# Fitting a helical minibinder to a BON domain-containing protein

How do you cover a protein surface that mixes greasy side chains, exposed backbone and charge? Every group that a binder buries must give up its water and needs something suitable in return. That was the problem posed by our target, a BON domain-containing protein from Actinomycetota, where largely nonpolar strands lay beside loops bearing prolines, aromatic rings and acids.

The target sequence: MSNATWSVTGVLSDFIEDSRRAEMHVTVDDGVIVMYLRLDNSDTANSVLEAARNLAGERVTATGQIEPHTDAKLRSPYFLSPSTLVTA

The starting design, a 93-residue minibinder: SQETTDILVEILGYAERAMEEDIAEKPDKPEVTARLIINVLALVAVLKEISDAEEVREIIRRMAEIARRHLREHEVSEETRKKLERVIEKVLQ

The two are predicted to dock like this:
Amino acid sequence: MSNATWSVTGVLSDFIEDSRRAEMHVTVDDGVIVMYLRLDNSDTANSVLEAARNLAGERVTATGQIEPHTDAKLRSPYFLSPSTLVTA
Amino acid sequence: SQETTDILVEILGYAERAMEEDIAEKPDKPEVTARLIINVLALVAVLKEISDAEEVREIIRRMAEIARRHLREHEVSEETRKKLERVIEKVLQ
Repeated sequence: MSNATWSVTGVLSDFIEDSRRAEMHVTVDDGVIVMYLRLDNSDTANSVLEAARNLAGERVTATGQIEPHTDAKLRSPYFLSPSTLVTA
Repeated sequence: SQETTDILVEILGYAERAMEEDIAEKPDKPEVTARLIINVLALVAVLKEISDAEEVREIIRRMAEIARRHLREHEVSEETRKKLERVIEKVLQ
């Protein structure tokens, strides 16, 4: 039983990569919900970043692990970081 | 597992407090605040699948009430209202 894994499936509706950040957006529920997924932290594998670049516009499944946030200055709870990204 | 539930409770607690702080910091920008609440509740909708614990459900209900209060006390665009109502529904399922 995988108790620590989150999953979201939808359309990779935006991919943003510049000198300051990398993130992707997954649009779910016919555009009502947009998930903001961070790709520029140390926990994101290079393969996920390359997959996001190549899968823009496609329906995808992103998965990752939950991690405790023990220092209020380090992370925003508004962004998840995926560990896998594949076509749906 | 209780360890997974404890981690989720901590994350959701941080998210709840962040929502309250954003509302308090931006009383003159209810549309911006509503969009932030939508984003937080979208996150909650994904994370709630990790645990069925009552402790988790209690936090989610409190977060939904914060969002409902925002809609009662402030004017937001119709598009934003519909999205916020939809994410509130999803987190309470």

All the structures and changes in binding here were computed, and none was measured. We will compare each mutant with the baseline, the best design up to that point.

## Ile7→Lys + Tyr14→Lys + Met19→Gln

If these three mutations were made, the prediction went, the binder would bind far worse. All lay in helix 1, where Ile7 had rested against the target's Ile66 and Pro68, Tyr14 had met its His69, and Met19 had no regular partner. The mutant could not be placed reliably on the target. Putting charges at two packing positions was a plausible cause, though the three effects could not be separated. The starting design remained the baseline.

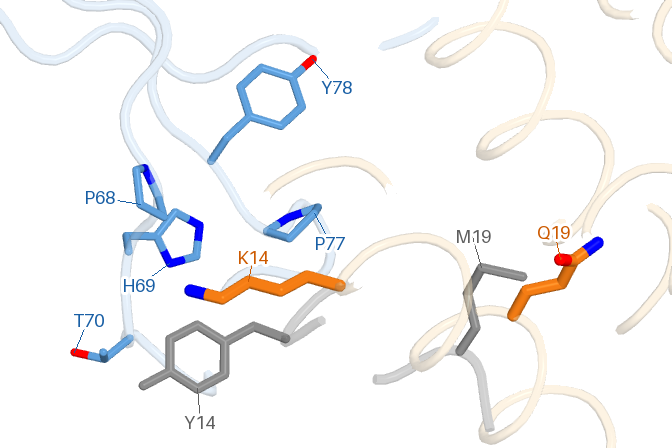
Tyr14→Lys and Met19→Gln near target Pro68, His69 and Tyr78, with old side chains in gray, new ones in orange and target residues in blue. These views use one predicted model apiece and draw its polar contacts as dashes; some don't hold up in repeat predictions, and the text doesn't count them.

## Glu89→Arg

What happened to predicted binding with Glu89→Arg was that it stayed about the same. In helix 4, the glutamate had lacked a consistent partner, whereas arginine formed a salt bridge with target Asp29. But the binder's Arg86 switched from that aspartate to Asp30, and its Lys90 left target Ile33. The exchanges may simply have cancelled out, and the mutation was set aside.

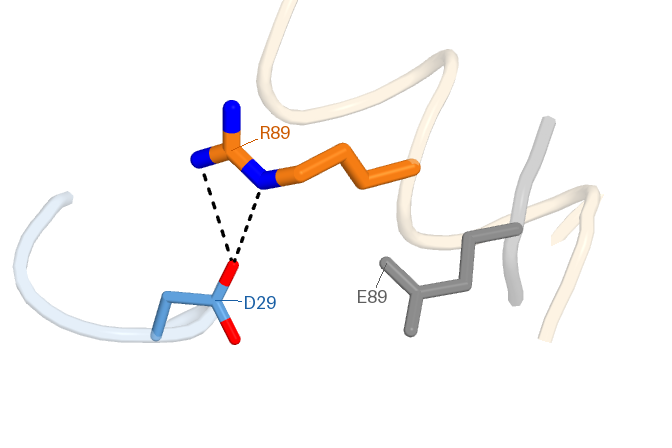
Glu89→Arg beside target Asp29.

## Ala45→Phe

With Ala45→Phe introduced, the computed affinity rose. Alanine, in helix 2, had made no lasting contact, while the phenyl ring reached Ile33 on a target strand. Burying that nonpolar surface apparently outweighed the loss of the salt bridge between binder Arg86 and target Asp29. This mutant became the baseline.

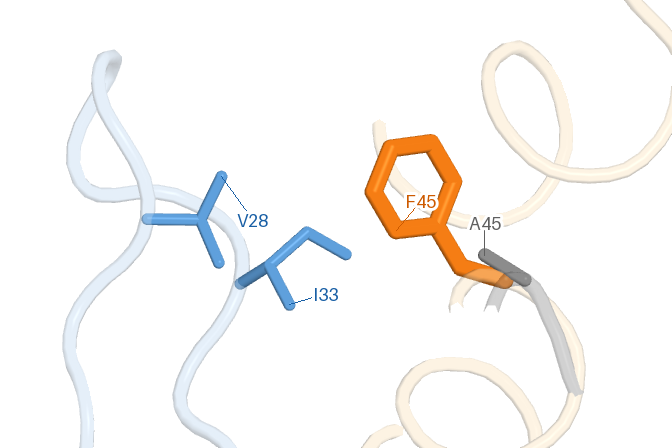
Ala45→Phe with target Val28 and Ile33.

## Tyr14→Phe + Asp22→Ser

Given this pair of helix 1 mutations, the binder was expected to bind better. Tyr14 had by now been lying against target Ala72 and Pro77; without its hydroxyl, the ring met Leu74 instead. Ser22 made a hydrogen bond to target Tyr78, where aspartate had held no stable contact. Either the nonpolar pairing or the new bond could have helped, and both mutations were carried forward.

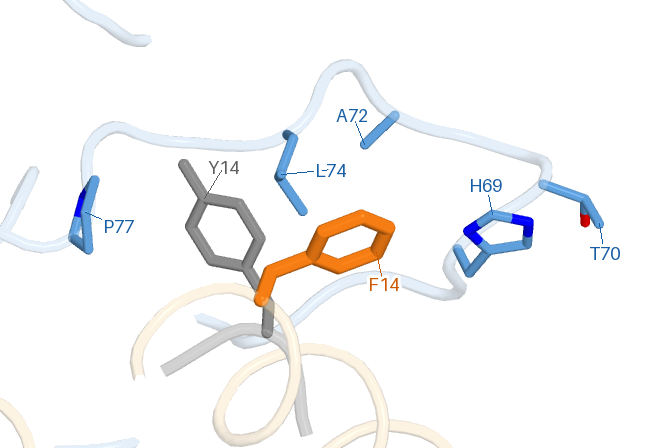
Tyr14→Phe among target Ala72, Leu74 and Pro77.

## Leu43→Asp

Modelled binding with Leu43→Asp went down sharply. From helix 2, leucine had nestled against target Pro77 and Leu80, and with aspartate there was no dependable bound arrangement. A carboxylate is costly to strip of water, and those nonpolar neighbours presumably offered nothing in return. The baseline kept its leucine.

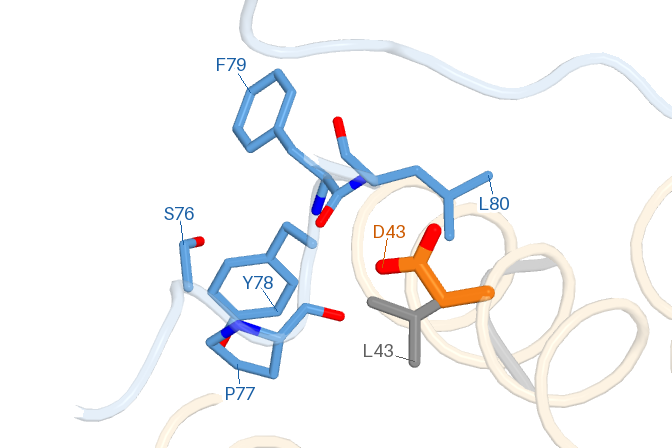
Leu43→Asp, superimposed on the earlier design's pose, near target Pro77, Tyr78 and Leu80.

## Phe14→Gln

Once Phe14→Gln was introduced, predicted affinity fell a long way. The helix 1 ring had leaned on target Leu74, but glutamine only grazed Pro68. A flexible, polar amide seemed a poor substitute for a broad aromatic face against this loop, so Phe14 stayed.

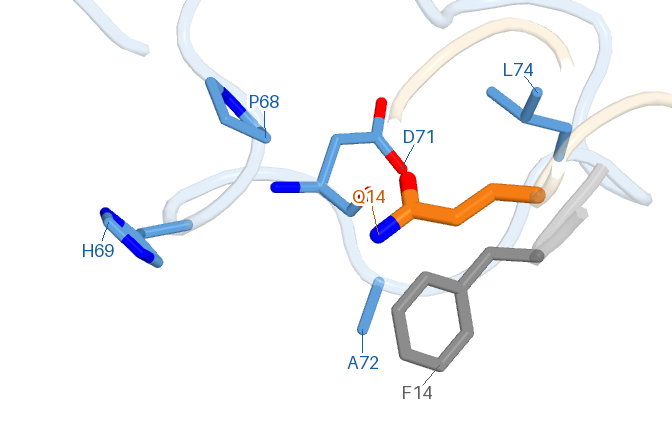
Phe14→Gln with target Pro68, Ala72 and Leu74.

## Phe45→Leu

If Phe45 became leucine, the binder was predicted to bind worse. Phenylalanine had spanned target Val28 and Ile33, whereas leucine merely brushed Ile33, and binder Lys90 lost its contact with that residue. Notice that both side chains were hydrophobic, which suggested that reach and shape mattered too. The baseline was unchanged.

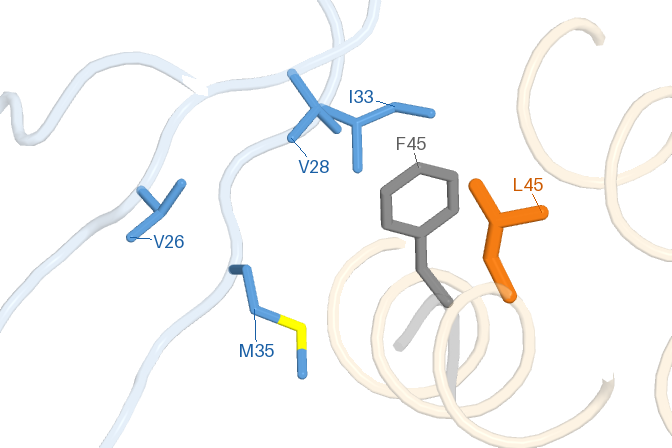
Phe45→Leu facing target Val26, Val28, Ile33 and Met35.

## Phe45→Ala

What Phe45→Ala did to computed binding was to send it far down. Alanine held neither Val28 nor Ile33 of the target. Elsewhere, binder Phe14 and Val46 lost target Leu74 and Val8 respectively, although binder Leu43 picked up Tyr78. The ring may therefore have helped to seat the wider interface, and it was retained.

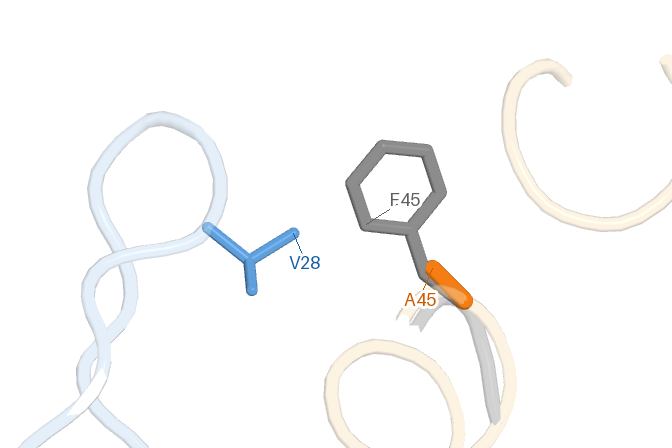
Phe45→Ala near target Val28, with the old binder overlaid on the new pose.

## Leu12→Ser

With Leu12→Ser in place, the expected affinity dropped steeply. Neither side chain at this helix 1 position touched the target consistently, and binder Arg86 and Val87 even gained contact with target Val32. The contacts did not explain the result. Perhaps leucine supported the binder's own fold, as a small polar residue could not. The mutant was discarded.

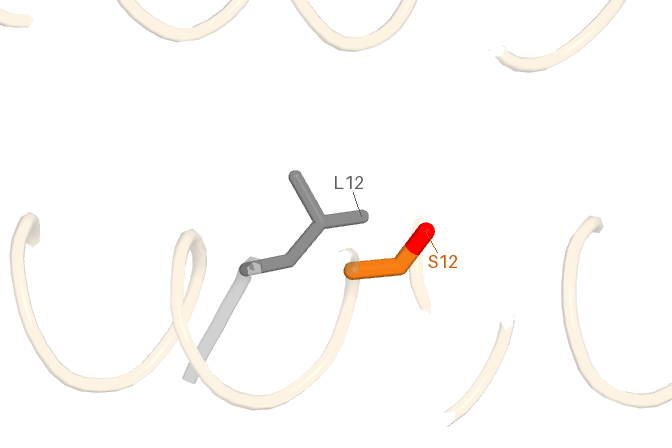
Leu12→Ser, with no target residue near enough to be drawn.

## Leu36→Met

If Leu36→Met was made, the binder was expected to hold the target less well. Leucine in helix 2 had lain against target Tyr78, while methionine found no settled partner, and binder Lys90 also came off target Ile33. The more flexible chain may have given the tyrosine a less defined surface to rest on. Leu36 remained in the baseline.

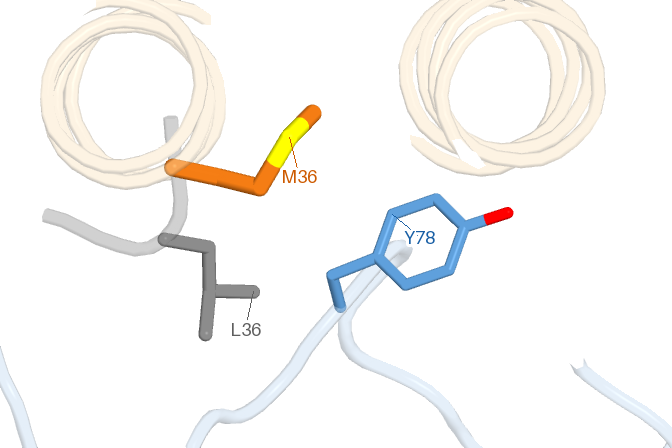
Leu36→Met beside target Tyr78.

## Val46→Thr

What happened with Val46→Thr was a large fall in predicted binding. This helix 2 valine had sat among target Trp6, Val8, Met35 and Leu80, and threonine kept only Val8. The binder shifted, making new loop contacts while its Ile7 lost target Pro68. Threonine is nearly valine's shape, with a hydroxyl replacing a methyl, so the likely penalty was a polar group in a greasy pocket. Valine was kept.

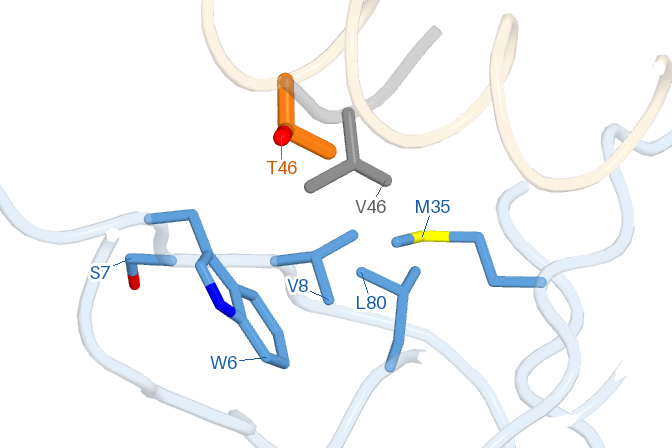
Val46→Thr among target Trp6, Val8, Met35 and Leu80.

## Phe45→Asp

With Phe45→Asp introduced, modelled affinity fell drastically. The ring had covered target Val28 and Ile33, but the aspartate mutant yielded no trustworthy complex. It probably paid twice, by giving up the packing and by presenting a charge to nonpolar strands. The baseline stood.

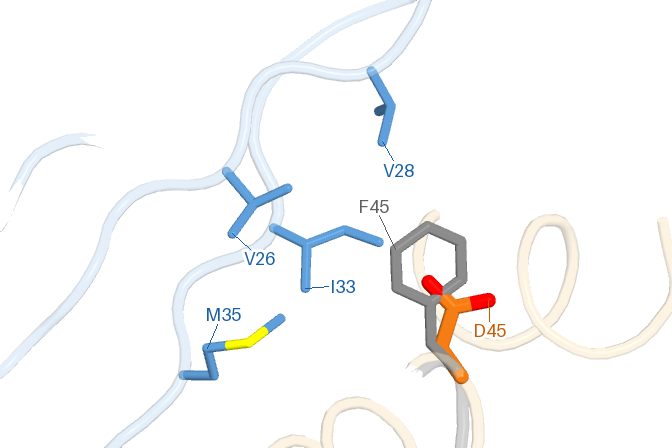
Phe45→Asp, superimposed on the earlier design's pose, facing target Val28, Ile33 and Met35.

## Glu10→Gln + Phe14→Tyr + Leu43→Ile

If these three were made together, the binder was predicted to bind worse. In helix 1, Gln10 lost the glutamate's glancing contact with target His69, while Tyr14 still met target Leu74. In helix 2, Ile43 kept target Leu80 but exchanged Pro77 for Phe79. Isoleucine branches closer to the backbone and may have fitted less well, but no single mutation could be blamed. The set was not adopted.

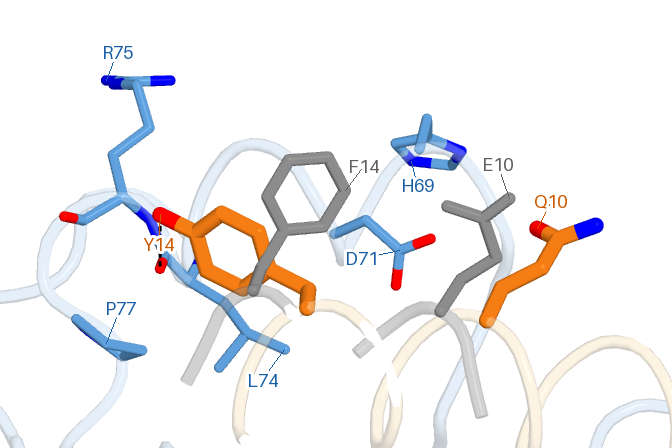
Phe14→Tyr and Glu10→Gln near target His69, Leu74 and Pro77.

## Phe14→Tyr + Leu36→Phe + Glu89→Arg

What happened to computed binding with this trio was that it went up. Tyr14 lay against target Ala72 in place of Leu74. Phe36 kept the leucine's contact with target Tyr78 and added Pro77. Glu89 had been sitting near the like charge of target Asp30, and arginine turned that encounter into a salt bridge. Binder Arg86 also gained a hydrogen bond to the backbone of target Val32.

Broader packing and better charge pairing were both plausible contributors. Recall, though, that Glu89→Arg alone had made little difference to the starting design, so the credit belonged to the combination. All three entered the baseline.

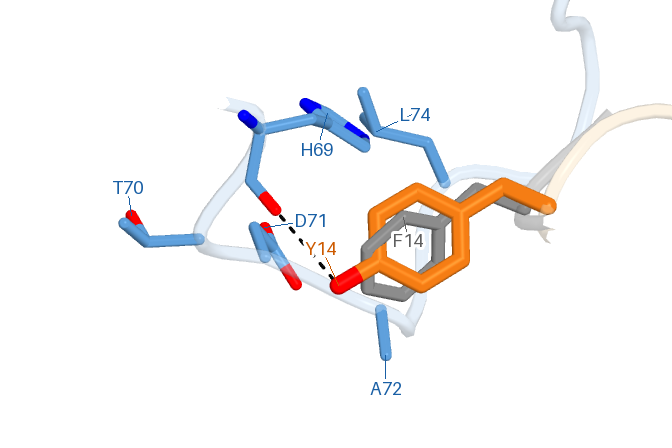
Phe14→Tyr with target His69, Ala72 and Leu74.

## Ile11→Lys + Ala42→Tyr + Leu43→Tyr

With these mutations introduced, predicted affinity fell heavily. Lys11 in helix 1 replaced packing on target Ile66 with hydrogen bonds to that residue's backbone and to Tyr78. In helix 2, Tyr42 met target Ile33 where alanine had met Met35. Tyr43 left target Tyr78 and Leu80 for Ile33, Met35 and Ser76, hydrogen bonding to Ser76 and the Val34 backbone.

Meanwhile, binder Arg86 lost its bonds to the backbone of target Asp30 and Val32. Added bulk may have disturbed the fit more than the new bonds could repay, though the individual effects were unresolved. None was kept.

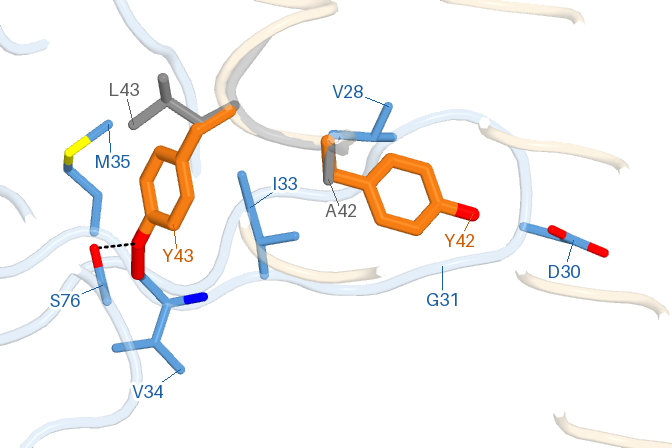
Leu43→Tyr and Ala42→Tyr near target Ile33, Met35 and Ser76, with the old binder overlaid on the new pose.

## Ala42→Met

If Ala42 alone became methionine, the binder was expected to bind far worse. Alanine had tucked against target Met35, while the longer chain reached Val28 and Ile33. Over in helix 1, Ile7 lost target Glu67 and Pro68, and Ile11 lost target Ile66. As perhaps with tyrosine here, the larger residue seemed to gain local contact at the expense of the fit elsewhere. Alanine stayed.

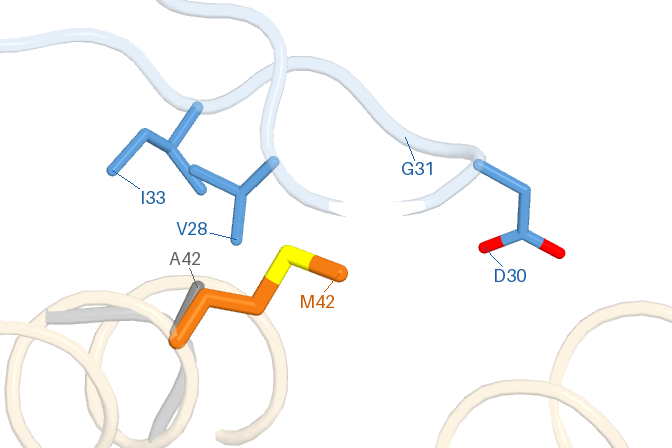
Ala42→Met near target Val28 and Ile33, with the old binder overlaid on the new pose.

## Ile11→Leu + Tyr14→Asn

Modelled binding with this pair went down a great deal. Leu11 kept target Ile66 and added Pro68 and Tyr78, with a backbone hydrogen bond to the latter, while Asn14 met target Pro68 instead of Ala72. Binder Ala18 and Val40 lost target Pro77 and Tyr78 respectively. Removal of the ring was the natural suspect, given Phe14→Gln, but leucine could have contributed. The baseline held.

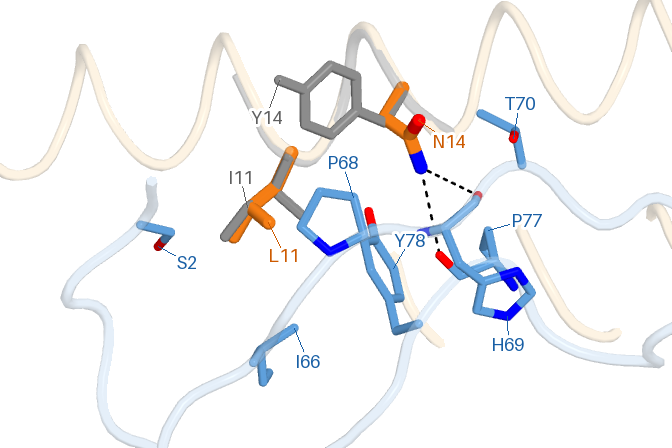
Ile11→Leu and Tyr14→Asn near target Ile66, Pro68 and Tyr78, with the old binder overlaid on the new pose.

## Asp22→Ser + Leu36→Phe + Ala45→Phe + Glu89→Arg

The best design of the series came from Phe14→Tyr + Leu36→Phe + Glu89→Arg and also carried the earlier Ser22 and Phe45. Position 14 had returned to its starting tyrosine. This design was predicted to bind far better than the start, with a confidently modelled interface.

Its sequence: SQETTDILVEILGYAERAMEESIAEKPDKPEVTARFIINVLALVFVLKEISDAEEVREIIRRMAEIARRHLREHEVSEETRKKLERVIRKVLQ

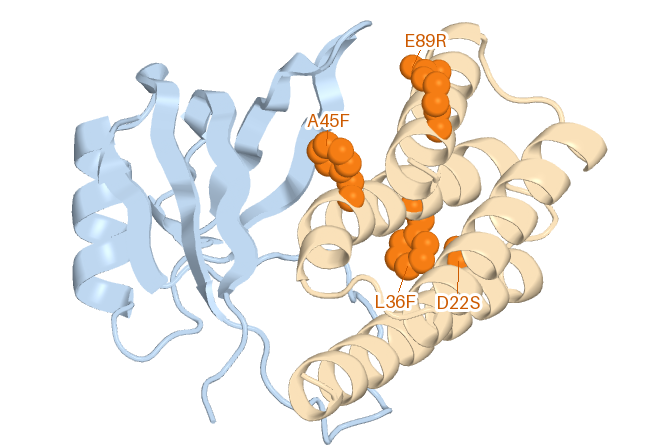
The whole final complex, with the target in pale blue, the binder in pale orange and side chains that differ from the start as orange spheres.

## What this target asked of a binder

The predictions favored a closely fitted nonpolar face on helix 2. Phe45 covered target Val28 and Ile33, outperforming leucine and, by a wide margin, alanine and aspartate. Val46 occupied the pocket around target Trp6 and Val8, Leu43 met target Tyr78 and Leu80, and position 42 did best as a small alanine against target Met35. Position 36, by target Tyr78, accepted leucine or phenylalanine.

On helix 1, they favored an aromatic ring at position 14, either phenylalanine or tyrosine, and leucine over serine at position 12, even without a target contact. The best design also kept Ile7 and Ile11 against target Ile66, along with Ser22, though none was tested alone. On helix 4, Arg86, Arg89 and Lys90 paired with the target's acidic Asp29 and Asp30, although an added arginine had not been enough by itself.

The things to avoid, according to the predictions, were charge or polarity in the nonpolar centre, bulk at position 42, loss of the rings at 14 and 45, and new contacts bought by unseating the rest of the interface.